The starting design is a 93-residue minibinder set against a bacterial DUF5615 family PIN-like protein.

Target sequence: MKFLVDAQLPPALALWLREAGHEATHVEDAGLRDAEDGKIWTHALESGAVIMTKDEDFAARSTQVAKAPVIVWLRVGNATNPVLRTWIEAR

Starting binder: MTLKDRLLIKFKKEIDELPYKIGKDVEFRGIVYSDDDKMVIFLGIDLLERFMEVLKENGLTNGNVLLTIDEKPSEDPNNPNSEFTIVLLYIHQ

This is the structural model for those sequences.
């Protein structure tokens, strides 16, 4: 799968996704570091990427519109990186 | 048969039954245990891929997909490990 990792998530998450065999880019590396949510949304739609985010606004919008990117909404605390890595690496 | 194996069979069955539950919205819930790394991994990112495959195979392409991972912190001071829940949604138009 192809992933776009939002700014509130660490770049390491994109690295772990790539190590697991996915395509993955952090918004900072995609030139979207300071982009508004609408630009990140449009980029994901155009590229067929899954948005990985902590932001409820992406998730809320996906329930209200006809066409959305796939959203992975992480409602987790700051100390959960080892769990996320395990979740990504699980087969 | 391990607990992991039983939960995988349950969740695969629930995903495979999604076409028979067609309505305005389709919801699937999974639970990921965090107090044992082995338990966290049985509902990995491949669940999302399988969900997407089942949707496509059944012509469910007019909706949006949302996956959430929810952390429930432990309230037990002797067991600091969080519980994690995965929710998969297909939001039909």
């Amino acid at each position: 799968m192809k992933f776009l990792v939002d700014a509130q998530l660490p770049p390491a998450l994109a690295l772990w996704l790539r190590e697991a065999g996915h395509e993955a880019t952090h918004v900072e590396d995609a030139g979207l570091r300071d982009a508004e949510d609408g630009k990140i949304w449009t980029h994901a739609l155009e590229s067929g990427a899954v948005i990985m985010t902590k932001d409820e606004d992406f998730a809320a919008r996906s329930t209200q519109v006809a066409k959305a990117p796939v959203i992975v909404w992480l409602r987790v605390g700051n100390a959960t990186n080892p769990v996320l890595r395990t979740w990504i690496e699980a087969r | 048969m391990t607990l992991k194996d039983r939960l995988l069979i349950k969740f695969k069955k629930e995903i495979d039954e999604l076409p028979y539950k067609i309505g305005k919205d389709v919801e699937f819930r999974g639970i990921v245990y965090s107090d044992d790394d082995k338990m966290v991994i049985f509902l990995g990112i491949d669940l999302l891929e399988r969900f997407m495959e089942v949707l496509k195979e059944n012509g469910l392409t007019n909706g949006n997909v949302l996956l959430t991972i929810d952390e429930k912190p432990s309230e037990d001071p002797n067991n600091p490990n969080s519980e994690f829940t995965i929710v998969l949604l297909y939001i039909h138009q």

The binder's second strand pairs with a target strand, making backbone hydrogen bonds to the target's Ile71, Trp73 and Arg75. Its second helix lies against the target's Met1, Val70 and the region around Trp87, while its third strand and tail add contacts at the edges. All structures and binding effects described here come from computation, not measurement.

Each design is made from the best one so far, called the parent, and is compared with it.

## Position 86

Binder Ile86, in the third strand, only grazes target Trp87. Is binding impaired by Ile86Thr?

Yes, severely, in the prediction. No reliable bound arrangement emerges, and the edit is dropped. So slight a contact hardly explains this; the isoleucine may instead support the binder's own hydrophobic core.

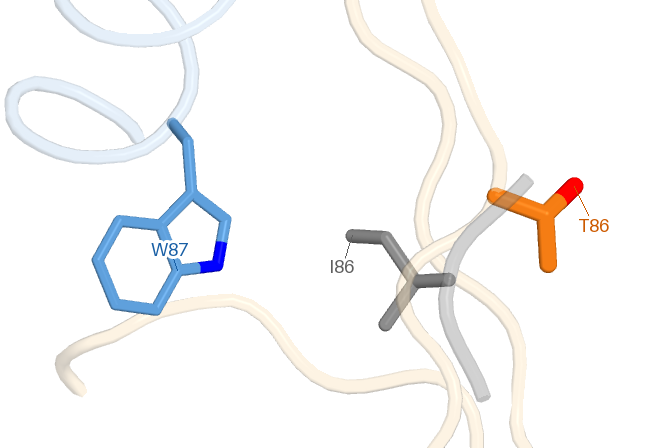
Ile86Thr beside target Trp87, with the old side chain gray, the new one orange and the target blue. Only one of the repeated predictions is pictured each time, with dashes for its possible hydrogen bonds; a bond that most other predictions lack is treated as absent in the text.

## Position 87

Next along the binder, Val87 makes no lasting contact with the target. What's the effect of Val87Thr on predicted binding?

Neutral. Threonine also stays clear of the target, which probably explains the tolerance. Binder Thr68 picks up a contact with target Arg75, but the parent is kept.

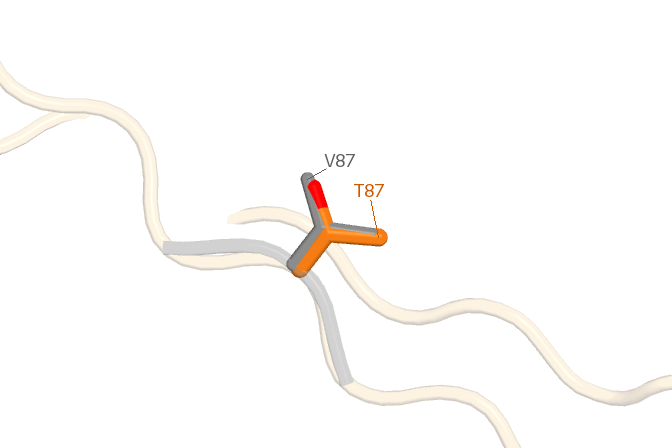
Val87Thr, with no target residue near enough to draw.

## Position 44

Gly44, in the binder's second helix, brushes target Trp87 and Ala90. Is Gly44Arg worth making?

Probably not; binding is predicted to fall steeply. The arginine reaches target Ala90 and Arg91, but target Trp87 loses its backbone hydrogen bond with binder Ile45 and its packing with binder Leu67. A long side chain seems to disturb the close approach that glycine allows.

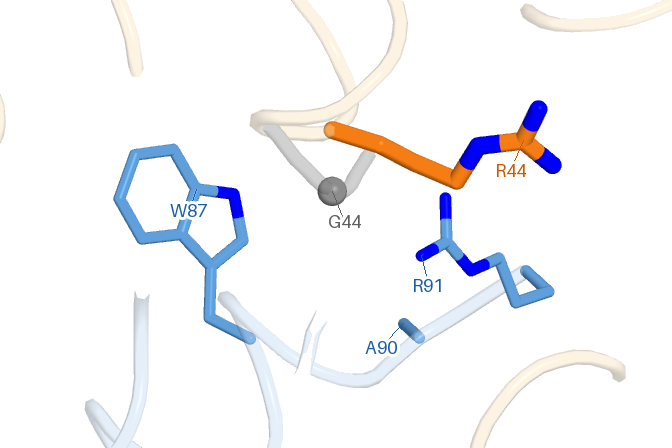
Gly44Arg with target Trp87, Ala90 and Arg91.

## Positions 65 and 71

Both of these binder residues take part in the strand pairing. Val65 also rests on target Val70, while Glu71 touches target Val76 and hydrogen-bonds to the backbone of target Gly77. Do Val65Phe and Glu71Arg together impair binding?

Yes, a large loss is predicted, and the binder can no longer be placed with confidence. Crowding by the ring or a positive charge near target Arg75 could be responsible; the pair cannot be separated here.

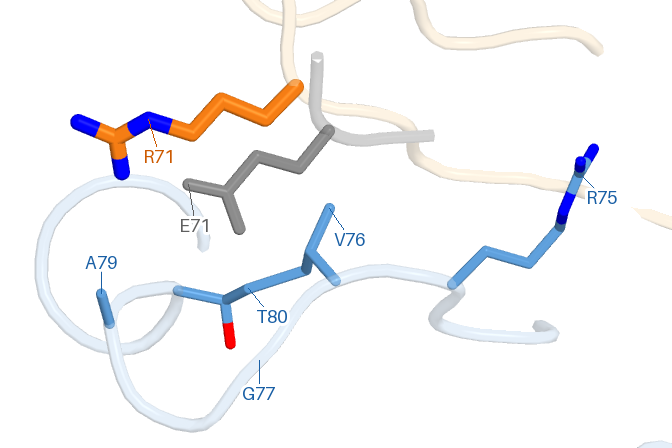
Glu71Arg with target Arg75, Val76, Gly77, Ala79 and Thr80.

## Position 64

Binder Asn64 hydrogen-bonds to the target backbone at Ser62, Val65 and Ala68. What does Asn64Met do to binding?

The computed effect is strongly negative. Methionine lies against target Ser62 and Thr63 without those bonds, and binder Ile91 loses touch with target Thr63. This stretch of target backbone apparently needs a polar partner such as asparagine's amide.

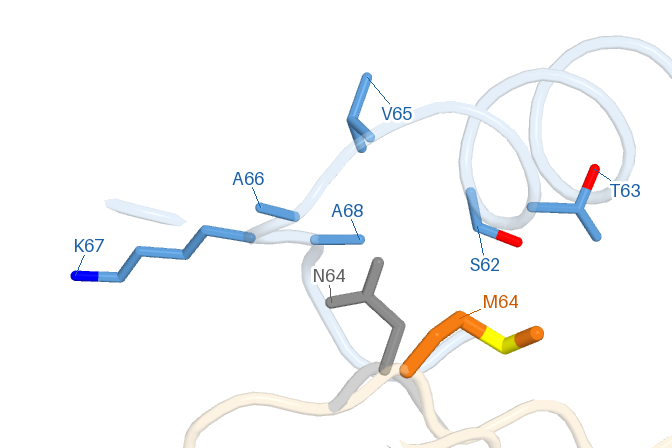
Asn64Met with target Ser62, Thr63 and Val65 through Ala68.

## Position 69

Binder Ile69 pairs with the backbone of target Trp73 and Arg75, and its side chain meets target Leu74 and Trp87. Is Ile69Glu worth a try?

Probably not; binding is expected to be far weaker, with no dependable model of the complex. The likely cost is burying a charge among hydrophobic side chains.

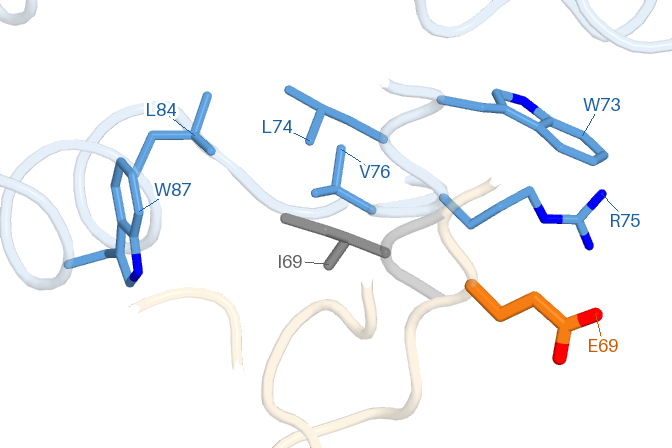
Ile69Glu with target Trp73 through Val76, Leu84 and Trp87.

## Position 41

Ile41, on the binder's second helix, skims target Thr86 and Ala90. Is binding impaired by Ile41Val?

No, it is predicted to be preserved. Valine makes no persistent target contact, while binder Gln93 gains a hydrogen bond to the backbone of target Val65. The missing methyl group seems to matter little in this arrangement, and the starting design remains the parent.

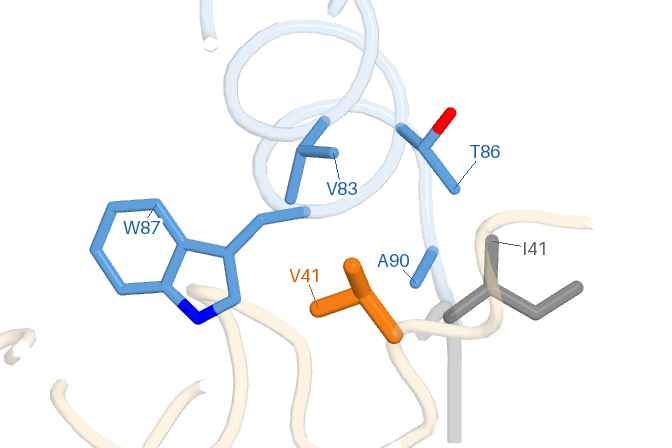
Ile41Val with target Val83, Thr86, Trp87 and Ala90.

## Position 69 again

Ile69Met replaces the branched binder side chain that sits against target Leu74 and Trp87. What is its predicted effect?

Positive, and this design becomes the parent. Methionine keeps the backbone bonds and both packing partners, and also reaches target Val76 and Leu84. Binder Gln93 again bonds to target Val65. Taken with the glutamate result, this suggests a pocket with room for a longer side chain, provided it is nonpolar.

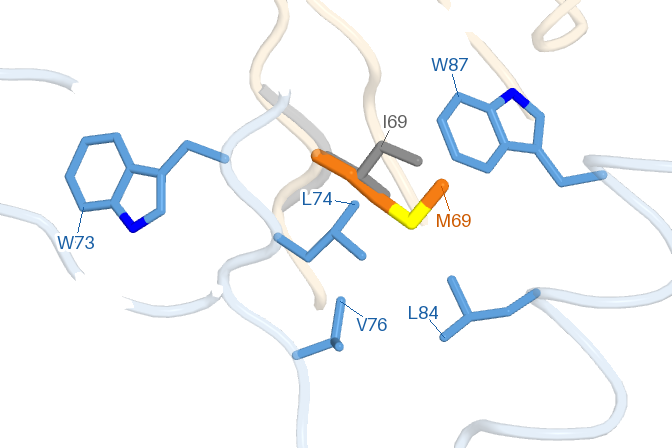
Ile69Met with target Trp73, Leu74, Val76, Leu84 and Trp87.

## Positions 3 and 37

Neither Leu3, in the binder's first helix, nor Asp37, in its second, consistently touches the target. Are Leu3Lys and Asp37Leu worth making together?

Probably, yes. A gain in binding is predicted, and both edits are carried forward. Lys3 stays off the interface, while Leu37 settles on target Val76 and Trp87. The binder shifts: its Lys38 meets target Trp16 and its Phe42 meets target Trp16 and Leu17, while its Leu43 and Ile45 give up their hydrogen bonds to target Trp87. A new hydrophobic anchor is a plausible reason, though neither edit is tested alone.

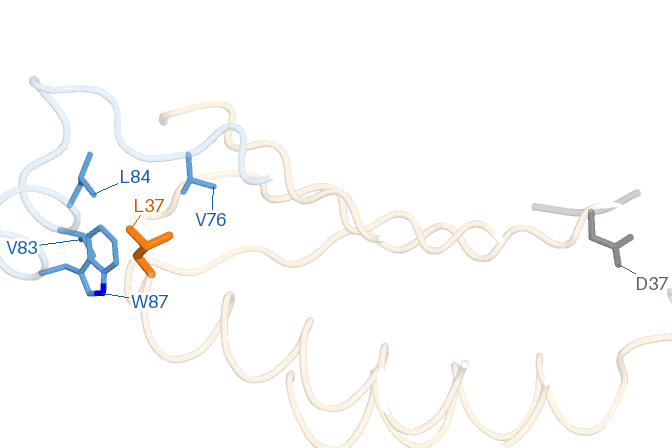
Asp37Leu with target Val76, Val83, Leu84 and Trp87, the old binder overlaid on the new pose.

## Position 65 alone

Binder Val65 still rests on target Val70 and pairs with target Ile71. Does Val65Ala impair binding?

Yes, the predicted loss is large. Alanine keeps both contacts, but the binder moves. Its second helix regains backbone bonds to target Trp87 and loses contacts with target Trp16 and Val76. Valine's bulk may help hold the parent's orientation.

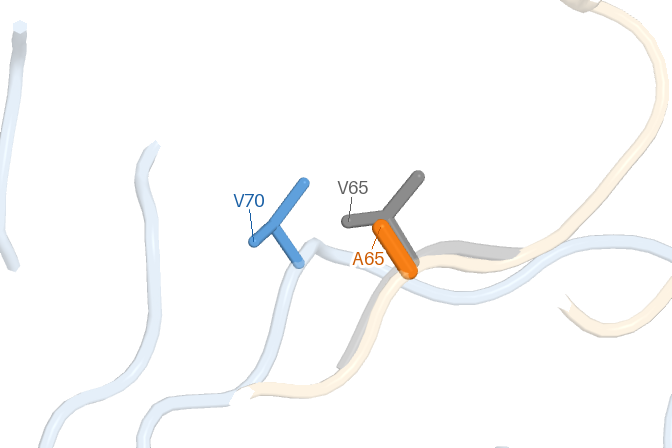
Val65Ala beside target Val70.

## Position 37 alone

Binder Leu37 lies against target Val76 and Trp87. What is the effect of Leu37Tyr?

Negative, by prediction. Tyrosine finds no stable contact, and the binder slides off target Trp16 and Leu17. Its Ile45 now meets target Trp87 and Ile88, and its Asp46 forms a salt bridge with target Arg91. The larger, more polar ring probably cannot fit where leucine does.

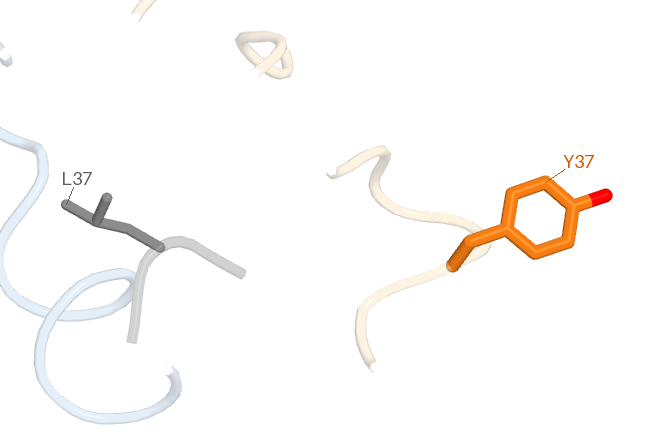
Leu37Tyr, with the old binder overlaid on the new pose and no target residue close enough to show.

## Positions 69 and 71

In the parent, Met69 touches target Leu74 and Glu71 touches target Val76 and Gly77, and both share in the strand pairing. Is it worth combining Met69Asp with Glu71Leu?

Probably not; predicted binding drops sharply, and no convincing complex forms. Aspartate may bury a charge just as glutamate seems to at binder position 69, although Glu71Leu could contribute too.

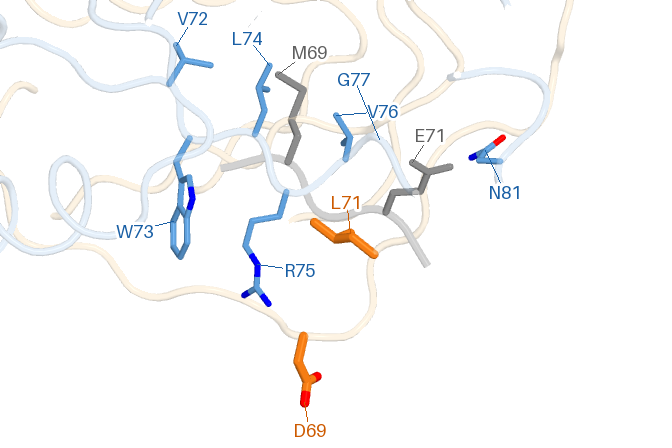
Met69Asp and Glu71Leu, overlaid on the earlier design's pose, with target Val72 through Gly77 and Asn81.

## Position 90

Tyr90, in the binder's third strand, has no regular partner on the target. Is binding impaired by Tyr90Phe?

Not at all; it is predicted to be enhanced, and the edit joins the parent. Phenylalanine does not engage the target either, so the contacts do not explain why removing the hydroxyl helps.

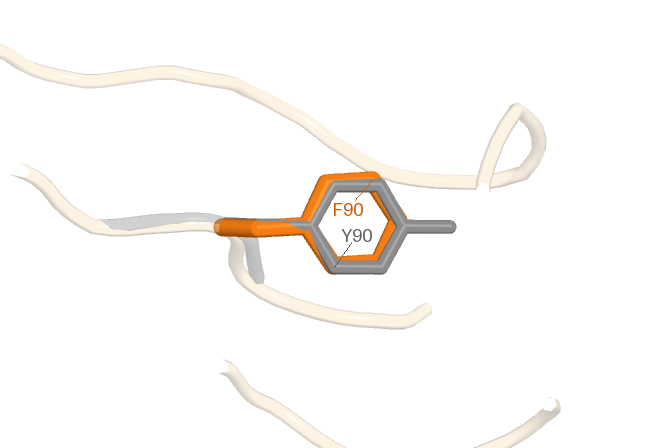
Tyr90Phe, with no target residue within drawing range.

## Position 38

Binder Lys38 leans on target Trp16. How does Lys38Tyr affect binding?

Very negatively, according to the prediction. Tyrosine holds no contact, and the binder shifts, taking its Phe42 off target Trp16, Leu17 and Ala20 and returning its Ile45 to target Trp87 and Ile88. Lysine's flexible chain may lie along the tryptophan in a way that a rigid ring cannot.

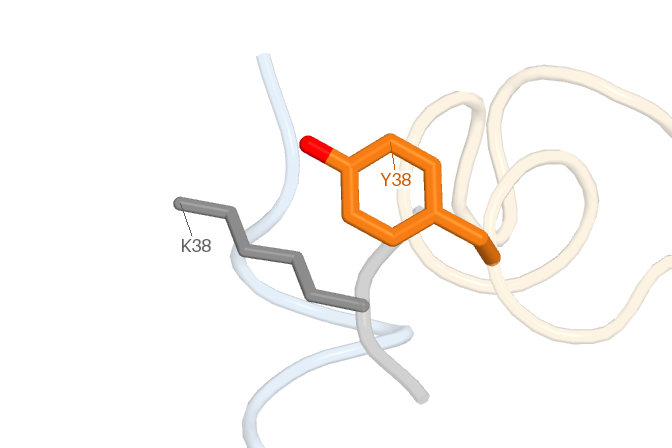
Lys38Tyr, with the old binder overlaid on the new pose and no target residue near enough to draw.

## Positions 66 and 71

Binder Leu66 contacts target Ala59 and Ile71. Binder Glu71 touches target Val76 and hydrogen-bonds to target Arg75, Gly77 and, in this parent, Asn81. Are Leu66Ile and Glu71Asn worthwhile?

Probably not; binding is predicted to fall. Isoleucine meets target Ser62 instead of leucine's partners. Asparagine keeps target Val76 and Gly77 but loses the bonds to Arg75 and Asn81. Either change could outweigh a new bond from binder Thr68 to the backbone of target Trp73.

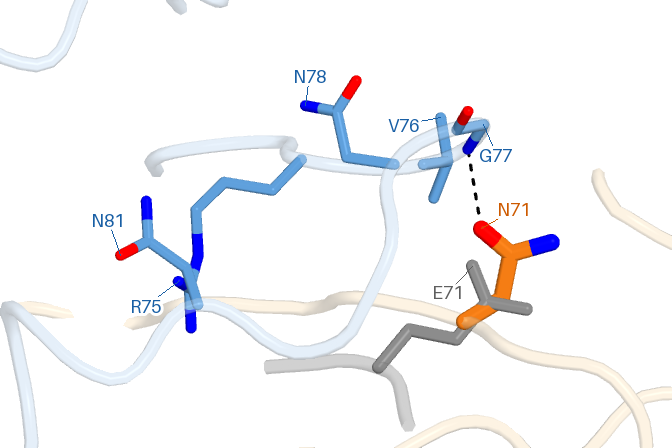
Glu71Asn with target Arg75 through Asn78 and Asn81.

## Position 35

Asp35, in a binder loop, just reaches target Val83. Does Asp35Ala impair binding?

No, little change is expected. Alanine makes no lasting contact, and the position seems too peripheral to matter much. The parent keeps its aspartate.

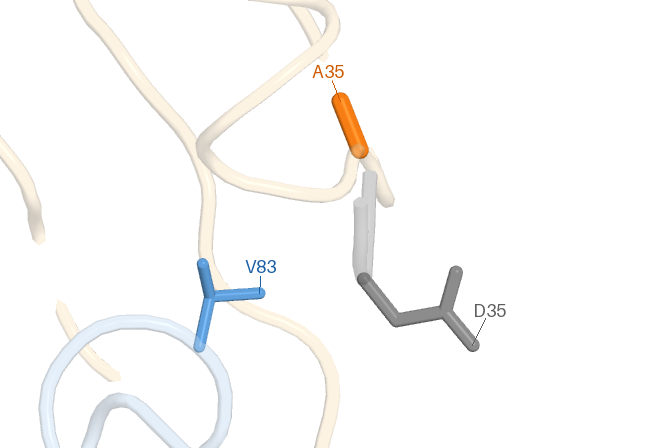
Asp35Ala near target Val83.

## Position 93

The binder's C-terminal Gln93 touches target Ala66 and hydrogen-bonds to the backbone of target Val65. What's the modelled effect of Gln93Leu?

Negative. Leucine still touches target Ala66, but the hydrogen bond is gone, which probably accounts for the loss.

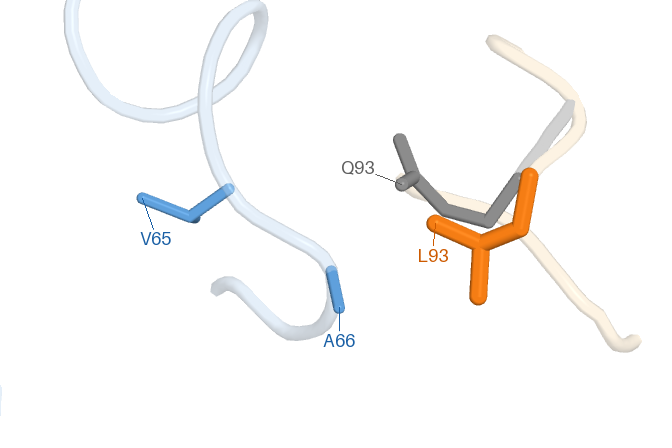
Gln93Leu with target Val65 and Ala66.

## Position 68

Binder Thr68 sits against target Trp73. Is Thr68Phe worth it?

Probably not; weaker binding is predicted. The ring touches target Arg75 as well as Trp73, but binder Ile45 loses its contact with target Met52. The added bulk may strain the fit elsewhere, though the contacts give no firm explanation.

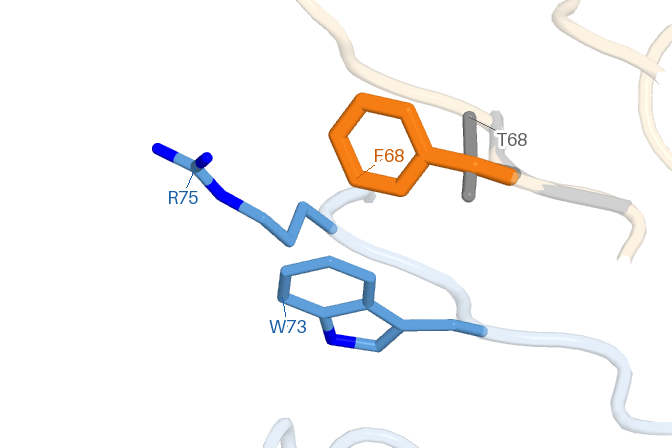
Thr68Phe with target Trp73 and Arg75.

## What this target wants

The best design carries Leu3Lys, Asp37Leu, Ile69Met and Tyr90Phe. It is predicted to bind far better than the starting design, and its interface is modelled with confidence.

Final binder: MTKKDRLLIKFKKEIDELPYKIGKDVEFRGIVYSDDLKMVIFLGIDLLERFMEVLKENGLTNGNVLLTMDEKPSEDPNNPNSEFTIVLLFIHQ

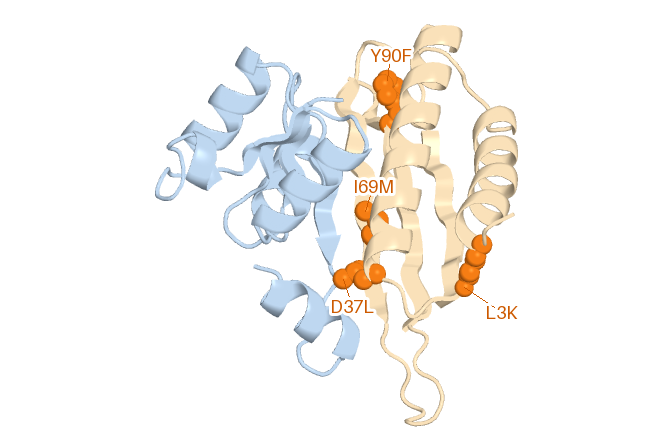
The final complex, with the target pale blue, the binder pale orange and the side chains that differ from the start as orange spheres.

The predictions favor a binder strand paired with target Ile71, Trp73 and Arg75. Along that strand, binder position 69 needs a nonpolar side chain, with methionine ahead of isoleucine, and position 65 does better with valine than alanine. Binder Leu66 and Glu71 look worth keeping, though they are changed only in paired edits. Binder Leu67 on target Val72 and the salt bridge from binder Asp70 to target Arg75 appear in both the starting and final designs but are untested. Near the target loop around Val65, the predictions favor amides that can bond to its backbone, as binder Asn64 and Gln93 do.

On the binder's second helix, the favored arrangement puts Leu37 against target Val76 and Val83, with Lys38 and Phe42 against the target helix bearing Trp16. Every design that loses this arrangement is predicted to bind less well. Away from the main contacts, the predictions prefer isoleucine to threonine at binder position 86 and phenylalanine to tyrosine at 90.

The same predictions argue against an acidic residue at binder position 69, hydrophobic replacements at 64 and 93, arginine in place of Gly44, and aromatic rings at 37, 38 or 68. A side chain that touches more of the target can still lower predicted binding, so each edit is best judged by what happens across the whole interface.